Substitutions in a minibinder against a Bacteroidota endo-arabinase

The target is an endo-arabinase from Bacteroidota, possibly a single domain of the enzyme, and the binder is a 73-residue helical miniprotein. All effects on binding described here are estimated from computed structures, and none has been tested experimentally.

Target sequence: MKKIFFLLLFSVSIGFAQSEEEAIIALLEKESATWRSGDIKAHADCWSIKPYSRILVSTQQGNSIDVPPAIMLNPPANMMGNGGTSKNSNYKMNINGANAWVSHDEESTTQEGITSYTYELRILEKIDGEWKLVGQSIHPRKIE

Starting binder: MSDLTPEERLARLQRAAFRFFGELIAGEGSDLDPDEIEDVLADAETYSDESNEPFVELLRIILPIARRERARR

Backbone model:
């Protein structure tokens, strides 16, 4: 009985770790999907913009752009309503309490069928029981 | 342009800002026209408010980049 109870407690601990990872992936996929689908409120709900928030974008020409983070809260409707799809893959993450950093690949296709490929680094905090984006860095990648 | 409502001017600013930004991150930064960006920014600054401030800030960031891209040729 005691050994079985100990194994059940250990299983619960493993389940909690997977639940946090799954919640973070769901948030990131929601954020990518709502950007393309034009759901402004759902996209903004993925973010918690802080005074220390950064959105850093690298271009293929080697420029670095410090994007004003407030743009993520109020993207223009016509840009959000463009449609298209996104696919995130190759997740790697480190979760430490209420803080996480995550990297993944993204494949983003516009409604017109133009696909872009990026490496993404996402910085998250758990706020009021929910994971939110507080920063990110986006880097174009070439397709072989 | 004198007939645009404030809402129409904001939408025009947002479309222009995202077009310029999109061209830059798509690797087409050398096709940006800094004079066009400068004109959009100058107009936006005469009618700026809290709702368009992030887009004005974005244009201020990309303008010097567009100038450097042109100068590299």
């Amino acid at each position: 009985m005691k050994k079985i109870f100990f194994l059940l407690l250990f299983s619960v601990s493993i389940g909690f770790a997977q639940s946090e990872e799954e919640a973070i992936i769901a948030l990131l996929e929601k954020e990518s999907a709502t950007w393309r689908s034009g759901d402004i409120k759902a996209h903004a709900d993925c973010w918690s913009i802080k005074p220390y928030s950064r959105i850093l974008v690298s271009t293929q020409q080697g420029n670095s752009i410090d994007v004003p983070p407030a743009i993520m809260l109020n993207p223009p409707a016509n840009m959000m309503g463009n449609g298209g799809t996104s696919k995130n893959s190759n997740y790697k993450m480190n979760i430490n309490g209420a803080n996480a950093w995550v990297s993944h690949d993204e494949e983003s296709t516009t409604q017109e069928g133009i696909t872009s490929y990026t490496y993404e680094l996402r910085i998250l905090e758990k706020i009021d029981g929910e994971w939110k984006l507080v920063g990110q860095s986006i880097h174009p990648r070439k397709i072989e | 342009m004198s007939d645009l409502t404030p809402e129409e001017r904001l939408a025009r600013l947002q479309r222009a800002a995202f077009r310029f930004f999109g061209e830059l991150i798509a690797g087409e930064g050398s096709d940006l026209d800094p004079d066009e960006i400068e004109d959009v920014l100058a107009d936006a600054e005469t009618y700026s408010d809290e709702s368009n401030e992030p887009f004005v800030e974005l244009l201020r960031i990309i303008l010097p980049i567009a100038r450097r891209e042109r100068a590299r040729r």

The starting design sits on the target mainly through its first and third helices. From helix 1, Gln14, Arg15 and Phe18 lie against the target's Ile71, Pro76, Asn78 and Met79, while Phe21 and Leu24 cover a patch made by the target's Val57, Ile65 and Val67. From helix 3, Pro54, Phe55, Glu57, Leu58 and Ile61 line the target's Pro68, Ala70 and Ile71. The binder's Ile65, Glu69 and Gly27 meet the target around its Gln61 and Asn63.

Each mutant is compared with the parent, the best design up to that point. Both chains begin with a Gln or Ile at some of the same position numbers, so it pays to watch which chain is meant.

1. The binder's Gln14, which rests on the target's Pro76, goes to Arg. Predicted affinity is about the same, and the parent stays. Arginine keeps the proline contact and adds hydrogen bonds to the target backbone at Asn74 and Pro75. Why these bring no benefit here is not evident from the contacts.

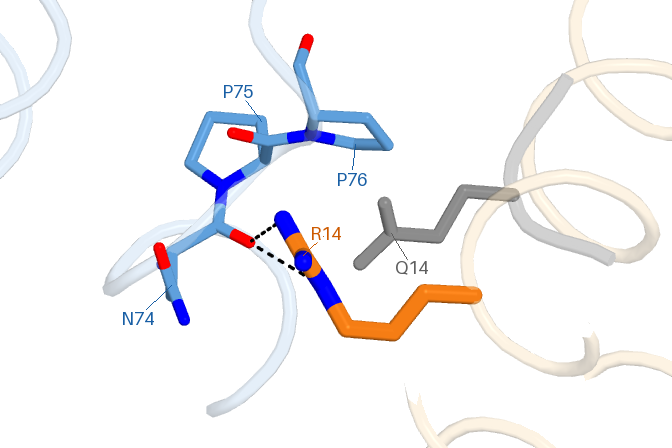
Gln14 to Arg beside the target's Asn74, Pro75 and Pro76, with the old side chain gray, the new one orange and target residues blue. Only one of the repeated predictions is pictured each time, with dashes for its possible hydrogen bonds; the description keeps to bonds found in a majority of the models.

2. Glu57 to Trp replaces a helix 3 residue lying against the target's Pro68. The result is a predicted loss. The mutant has no reliable bound position, so its contacts cannot be read. The large ring may be hard to accommodate, or the acidic group may be missed.

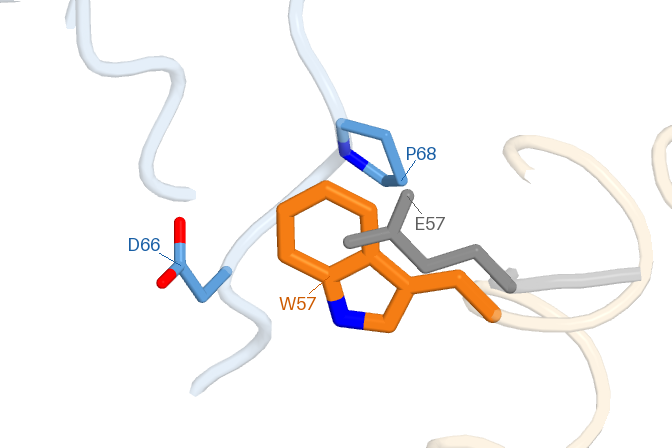
Glu57 to Trp, shown with the target's Asp66 and Pro68.

3. Glu69 to Asn alters a binder residue that touches the target's Gln61 and hydrogen-bonds to its Asn63. This is expected to hurt, and the placement of the binder becomes uncertain. Asparagine is still polar, but it is shorter and uncharged, and either difference could matter.

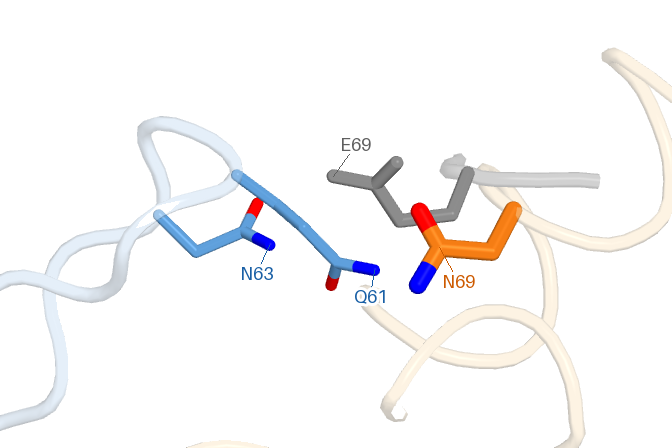
Glu69 to Asn near the target's Gln61 and Asn63.

4. Ala26 to Tyr puts a ring where helix 1 has no consistent contact with the target. The modelled interaction is essentially unchanged, so alanine stays. Tyrosine reaches the target's Ser108, Phe18 picks up the target's Trp35, and the Ile65 residues of the two chains meet. Glu69 loses its hydrogen bond, however, and these shifts may cancel.

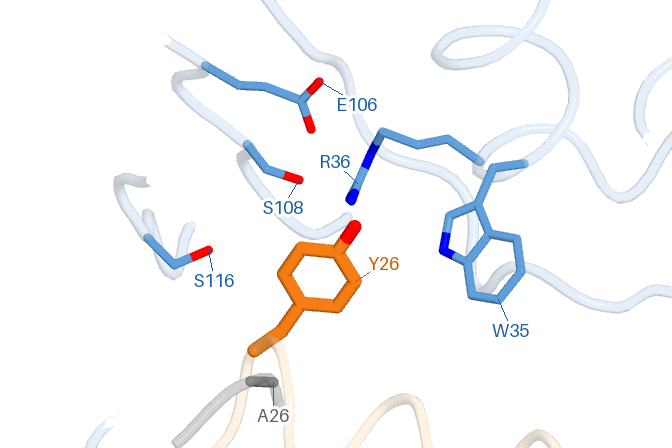
Ala26 to Tyr, with the old binder laid onto the new pose and the target's Trp35, Arg36, Glu106, Ser108 and Ser116 drawn.

5. The binder's Pro54, in contact with the target's Ala70, goes to Leu. Predicted affinity is lower, and no dependable arrangement of the complex emerges. Proline is compact and restrains the backbone near the start of helix 3, so leucine may loosen that end or crowd the target.

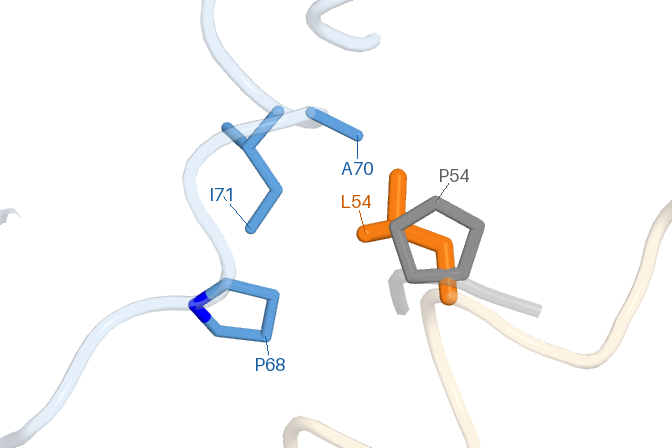
Pro54 to Leu beside the target's Pro68, Ala70 and Ile71.

6. Glu69 to Lys reverses the charge of the binder residue facing the target's Gln61 and Asn63. The modelled interaction gets weaker, and the way the binder docks is left in doubt. Lysine has ample reach but cannot accept a hydrogen bond, which suggests that length alone is not enough.

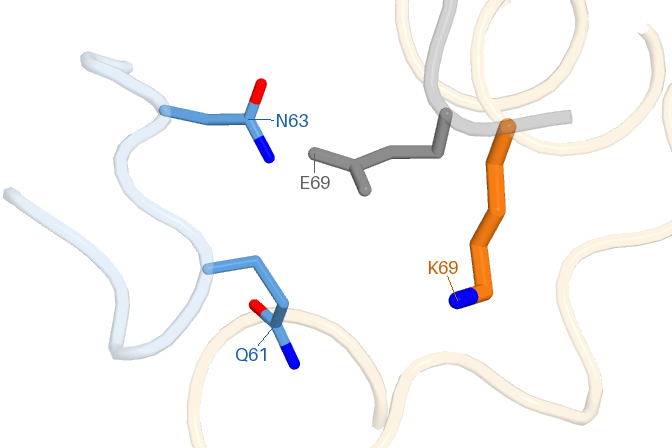
Glu69 to Lys, shown with the target's Gln61 and Asn63.

7. Glu57 to Val places a small, branched side chain at the binder's contact with the target's Pro68. A predicted loss follows. Valine still touches Pro68, but the binder's Ile61 slides from there toward the target's Ile65 and Asp66, and Pro54 leaves Ala70. With both a large and a small hydrophobic residue faring worse, glutamate's polarity or its comfort in a helix may be what counts.

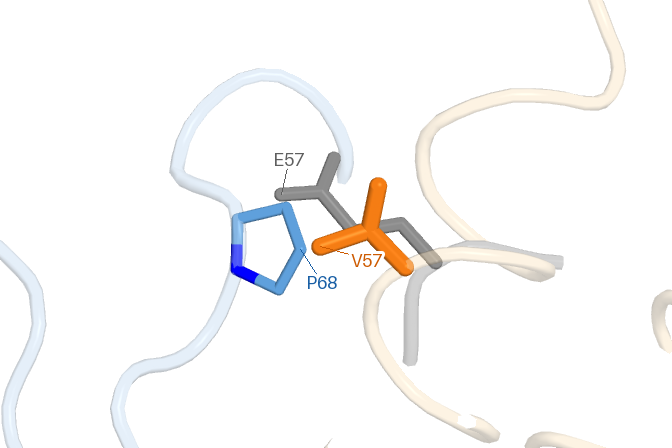
Glu57 to Val next to the target's Pro68.

8. The binder's Arg15, which leans on the target's Asn78, goes to His. Predicted affinity hardly moves, and the parent is kept. Histidine only grazes the target's Pro76 and Asn78, and the binder's Leu58 comes off Ile71. The arginine contact therefore seems to contribute little.

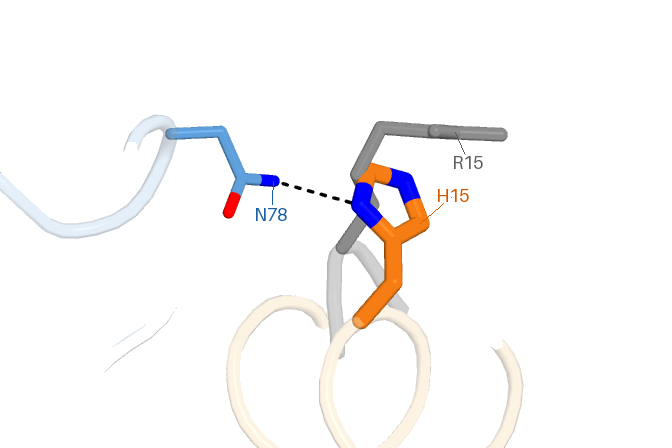
Arg15 to His near the target's Asn78.

9. Glu69 to Ile makes the binder's partner for the target's Gln61 and Asn63 nonpolar. The substitution is expected to hurt. Isoleucine finds no lasting contact, although the binder's Leu24 and Glu28 gain backbone hydrogen bonds to the target's Gln61. Asn, Lys and Ile all lack the carboxylate, so that group is plausibly useful in this parent.

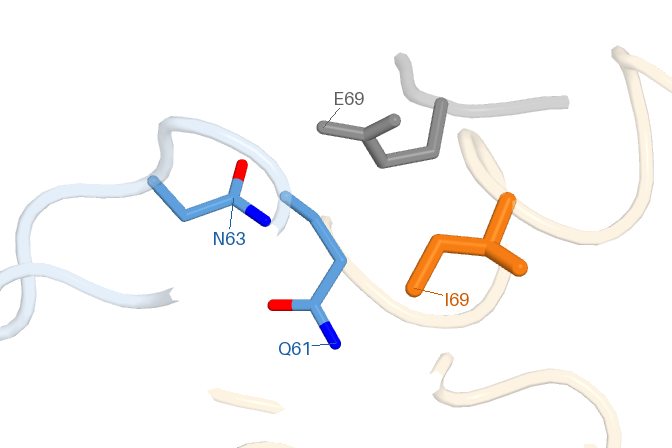
Glu69 to Ile beside the target's Gln61 and Asn63.

10. The binder's Ile61, which sits on the target's Pro68, goes to Gln. This gives a predicted gain, and the mutant becomes the parent. Glutamine lies along the target's Asp66 and hydrogen-bonds to its backbone, probably satisfying a polar group on the strand that isoleucine cannot. The gain comes even though Pro54 leaves the target's Ala70 and Glu69 loses its bond to Asn63, so neither contact appears indispensable.

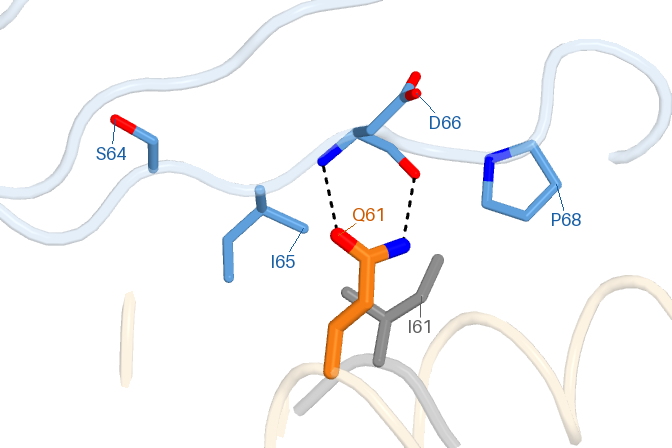
Ile61 to Gln, shown with the target's Ser64, Ile65, Asp66 and Pro68.

11. Ala11 to His enlarges a helix 1 residue that has no regular contact with the target. There is no appreciable change in predicted affinity, and the substitution is dropped. Histidine makes no regular contact either, presumably because the position lies outside the interface.

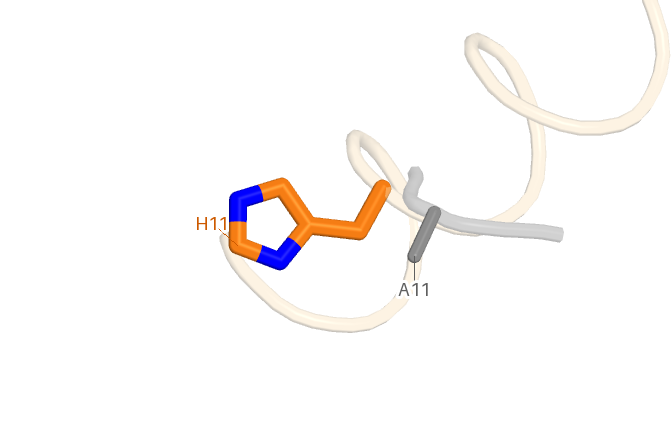
Ala11 to His, with no target residue close enough to be drawn.

12. The binder's Gln61, which touches the target's Asp66 and bonds to its backbone, goes to His. The modelled interaction gets weaker. Histidine retains both contacts and Glu69 regains its bond to the target's Asn63, so the contacts do not explain the loss. A rigid ring may make the backbone bond with poorer geometry than a flexible amide does.

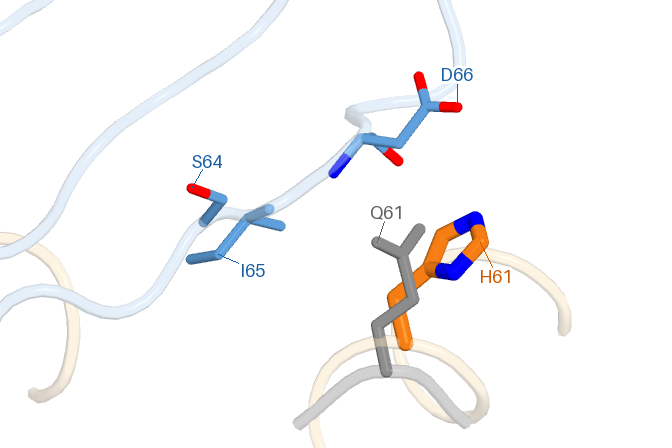
Gln61 to His in the binder, beside the target's Ser64, Ile65 and Asp66.

13. Gln61 to Met exchanges the binder's amide, bonded to the backbone of the target's Asp66, for a nonpolar chain of similar length. Predicted affinity is much lower. Methionine still rests on Asp66, and Pro54 returns to the target's Ala70, but the hydrogen bond is gone. Filling the space is apparently no replacement for pairing with the backbone.

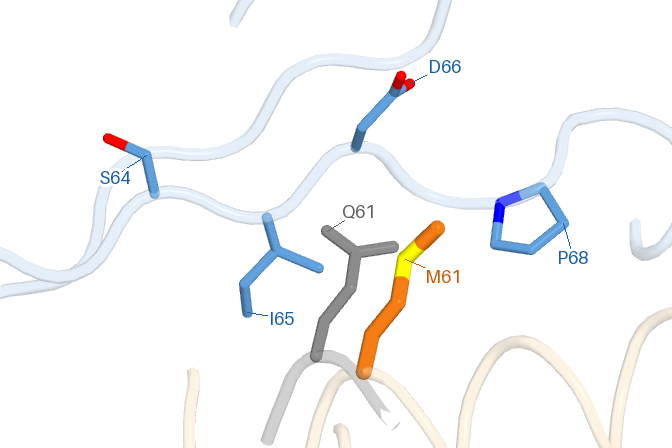
Gln61 to Met in the binder, with the target's Ser64, Ile65, Asp66 and Pro68.

14. Ile25 to Val trims a binder residue that only brushes the target's Val57 and Thr59. The predicted effect is negligible, so the parent stands. Valine brushes the same residues, suggesting that the extra carbon does little for the interface.

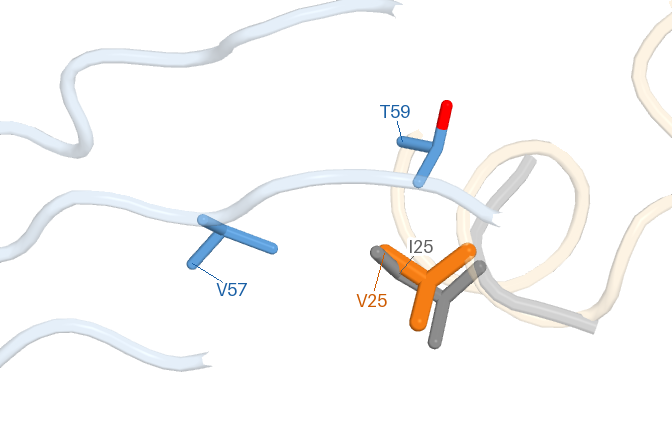
Ile25 to Val near the target's Val57 and Thr59.

15. The binder's Phe18, which in this parent rests on the target's Met79, goes to Trp. The modelled interaction gets stronger, and this mutant is the new parent. Tryptophan spreads across the target's Trp35, Ile71, Pro75, Pro76 and Met79. Its broader ring likely buries more of this nonpolar surface, enough to outweigh the loss of the bond between Gly27's backbone and the target's Gln61.

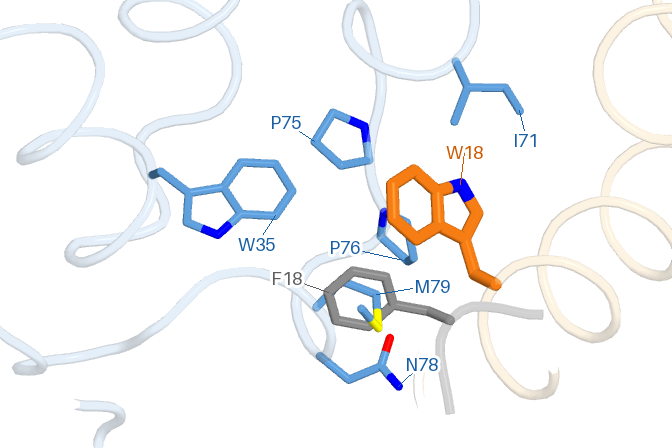
Phe18 to Trp among the target's Trp35, Ile71, Pro75, Pro76, Asn78 and Met79.

16. Gln61 to Pro changes the binder residue that lies on the target's Asp66 and bonds to its backbone. The outcome is a large predicted loss. Proline holds no stable contact with the target. It has no side-chain group to make the hydrogen bond, and in the middle of helix 3 it probably distorts the helix too.

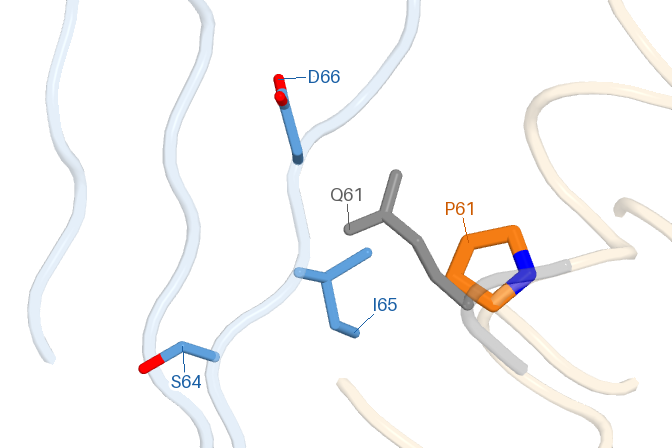
Gln61 to Pro in the binder, near the target's Ser64, Ile65 and Asp66.

17. The binder's Leu24, which covers the target's Ile65, goes to Ser. Predicted affinity is lower. Serine only skims the target's Thr59, Gln60, Gln61 and Ile65. Gly27 recovers its backbone bond, and the binder's Phe55 and Ile65 gain contacts, but these seem not to make up for removing a nonpolar partner from the target's isoleucine.

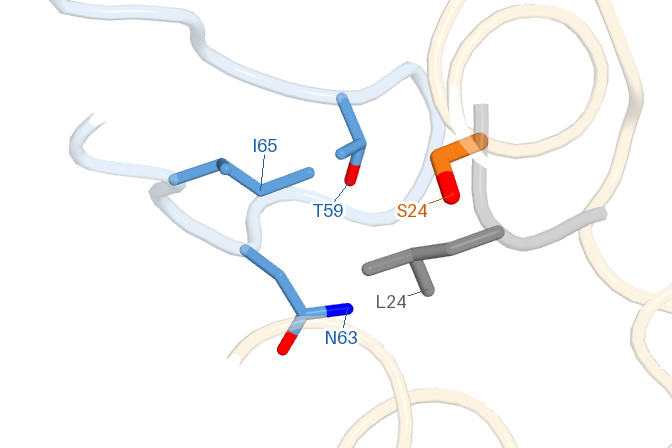
Leu24 to Ser, shown with the target's Thr59, Asn63 and Ile65.

18. Gln14 to Arg is now made in a parent carrying Trp18 and Gln61, where the binder's Gln14 has no persistent target contact. This time it is expected to help, and it is carried forward. Arginine lies on the target's Pro76 and bonds to the backbone at Asn74 and Pro75, while Glu57 and Leu58 come off the target's Pro68. The arginine makes the same contacts as in mutant 1, but it now replaces an idle residue, which may explain the difference.

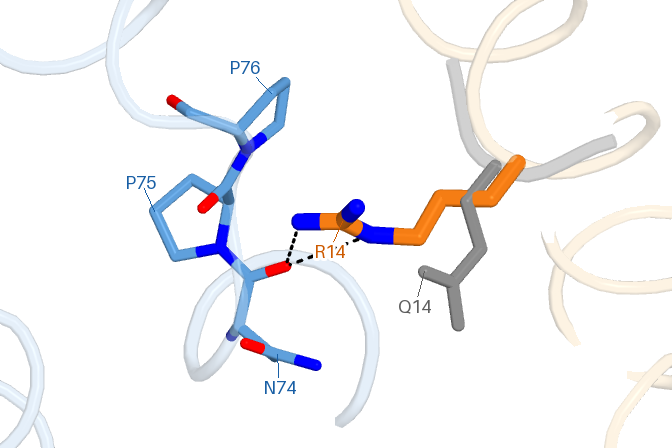
Gln14 to Arg beside the target's Asn74, Pro75 and Pro76.

19. Arg14 to Tyr replaces the binder side chain that touches the target's Pro76 and bonds to the backbone of Asn74 and Pro75. The modelled interaction gets far weaker. Tyrosine fails to settle on the target, although Gly27 regains its bond to the target's Gln61 and Glu57 returns to Pro68. A stiff ring probably cannot reach the loop's carbonyls as arginine does.

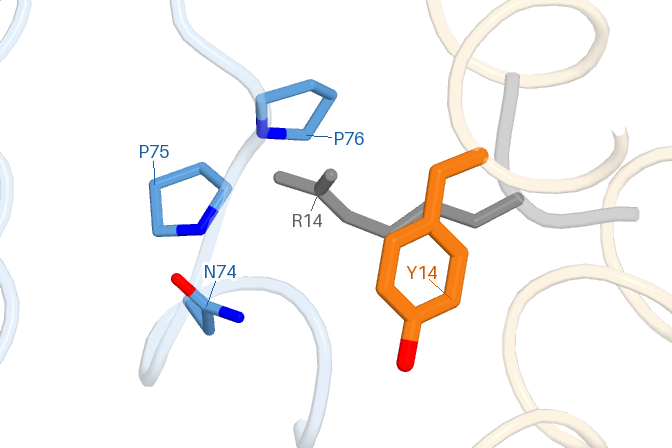
Arg14 to Tyr near the target's Asn74, Pro75 and Pro76.

The best design is mutant 18, which combines Ile61 to Gln, Phe18 to Trp and Gln14 to Arg. Its predicted affinity is far higher than that of the starting design, and its interface is modelled with confidence.

Final binder: MSDLTPEERLARLRRAAWRFFGELIAGEGSDLDPDEIEDVLADAETYSDESNEPFVELLRQILPIARRERARR

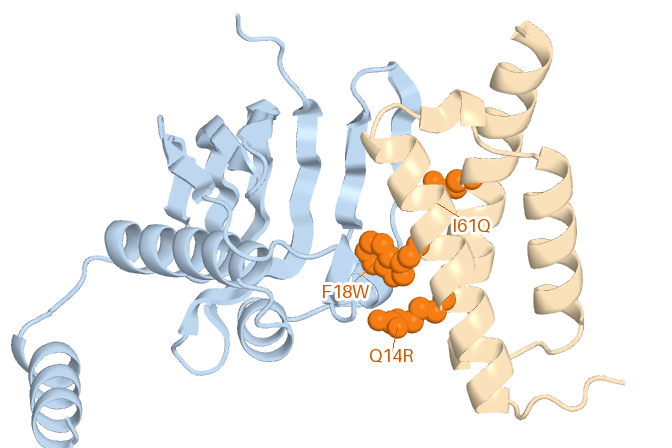
The whole final complex, with the target pale blue, the binder pale orange and the side chains that differ from the start as orange spheres.

For this target, the predictions favor a nonpolar center with hydrogen bonds to the target backbone on either side. Binder position 18 does best with a broad aromatic ring, and in the final design tryptophan covers the target's Ile71, Met72, Pro75, Pro76 and Met79. Position 61 favors glutamine, whose flexible amide pairs with the backbone of the target's Asp66. With those two in place, position 14 favors arginine, a long hydrogen-bond donor that reaches the backbone of the target's Asn74 and Pro75.

Nonpolar side chains carry the rest. The binder's Phe21 and Leu24 cover the target's Ile65, with Phe21 also on Val67. Pro54, Phe55 and Leu58 gather around the target's Ile71, and the binder's Ile65 rests on Asn63. Of these, only Leu24 and Pro54 are varied here, and the predictions favor keeping both.

The models argue against Met, Pro or His at binder position 61, Tyr at 14, Ser at 24 and Leu at 54. They also favor leaving Glu57 and Glu69 alone, although those are varied only in the starting design and neither holds a steady contact in the final one. The substitutions at 11, 15, 25 and 26 make little predicted difference. An added contact does not guarantee a predicted gain, and a substitution that is neutral in one parent can be worth trying again in another.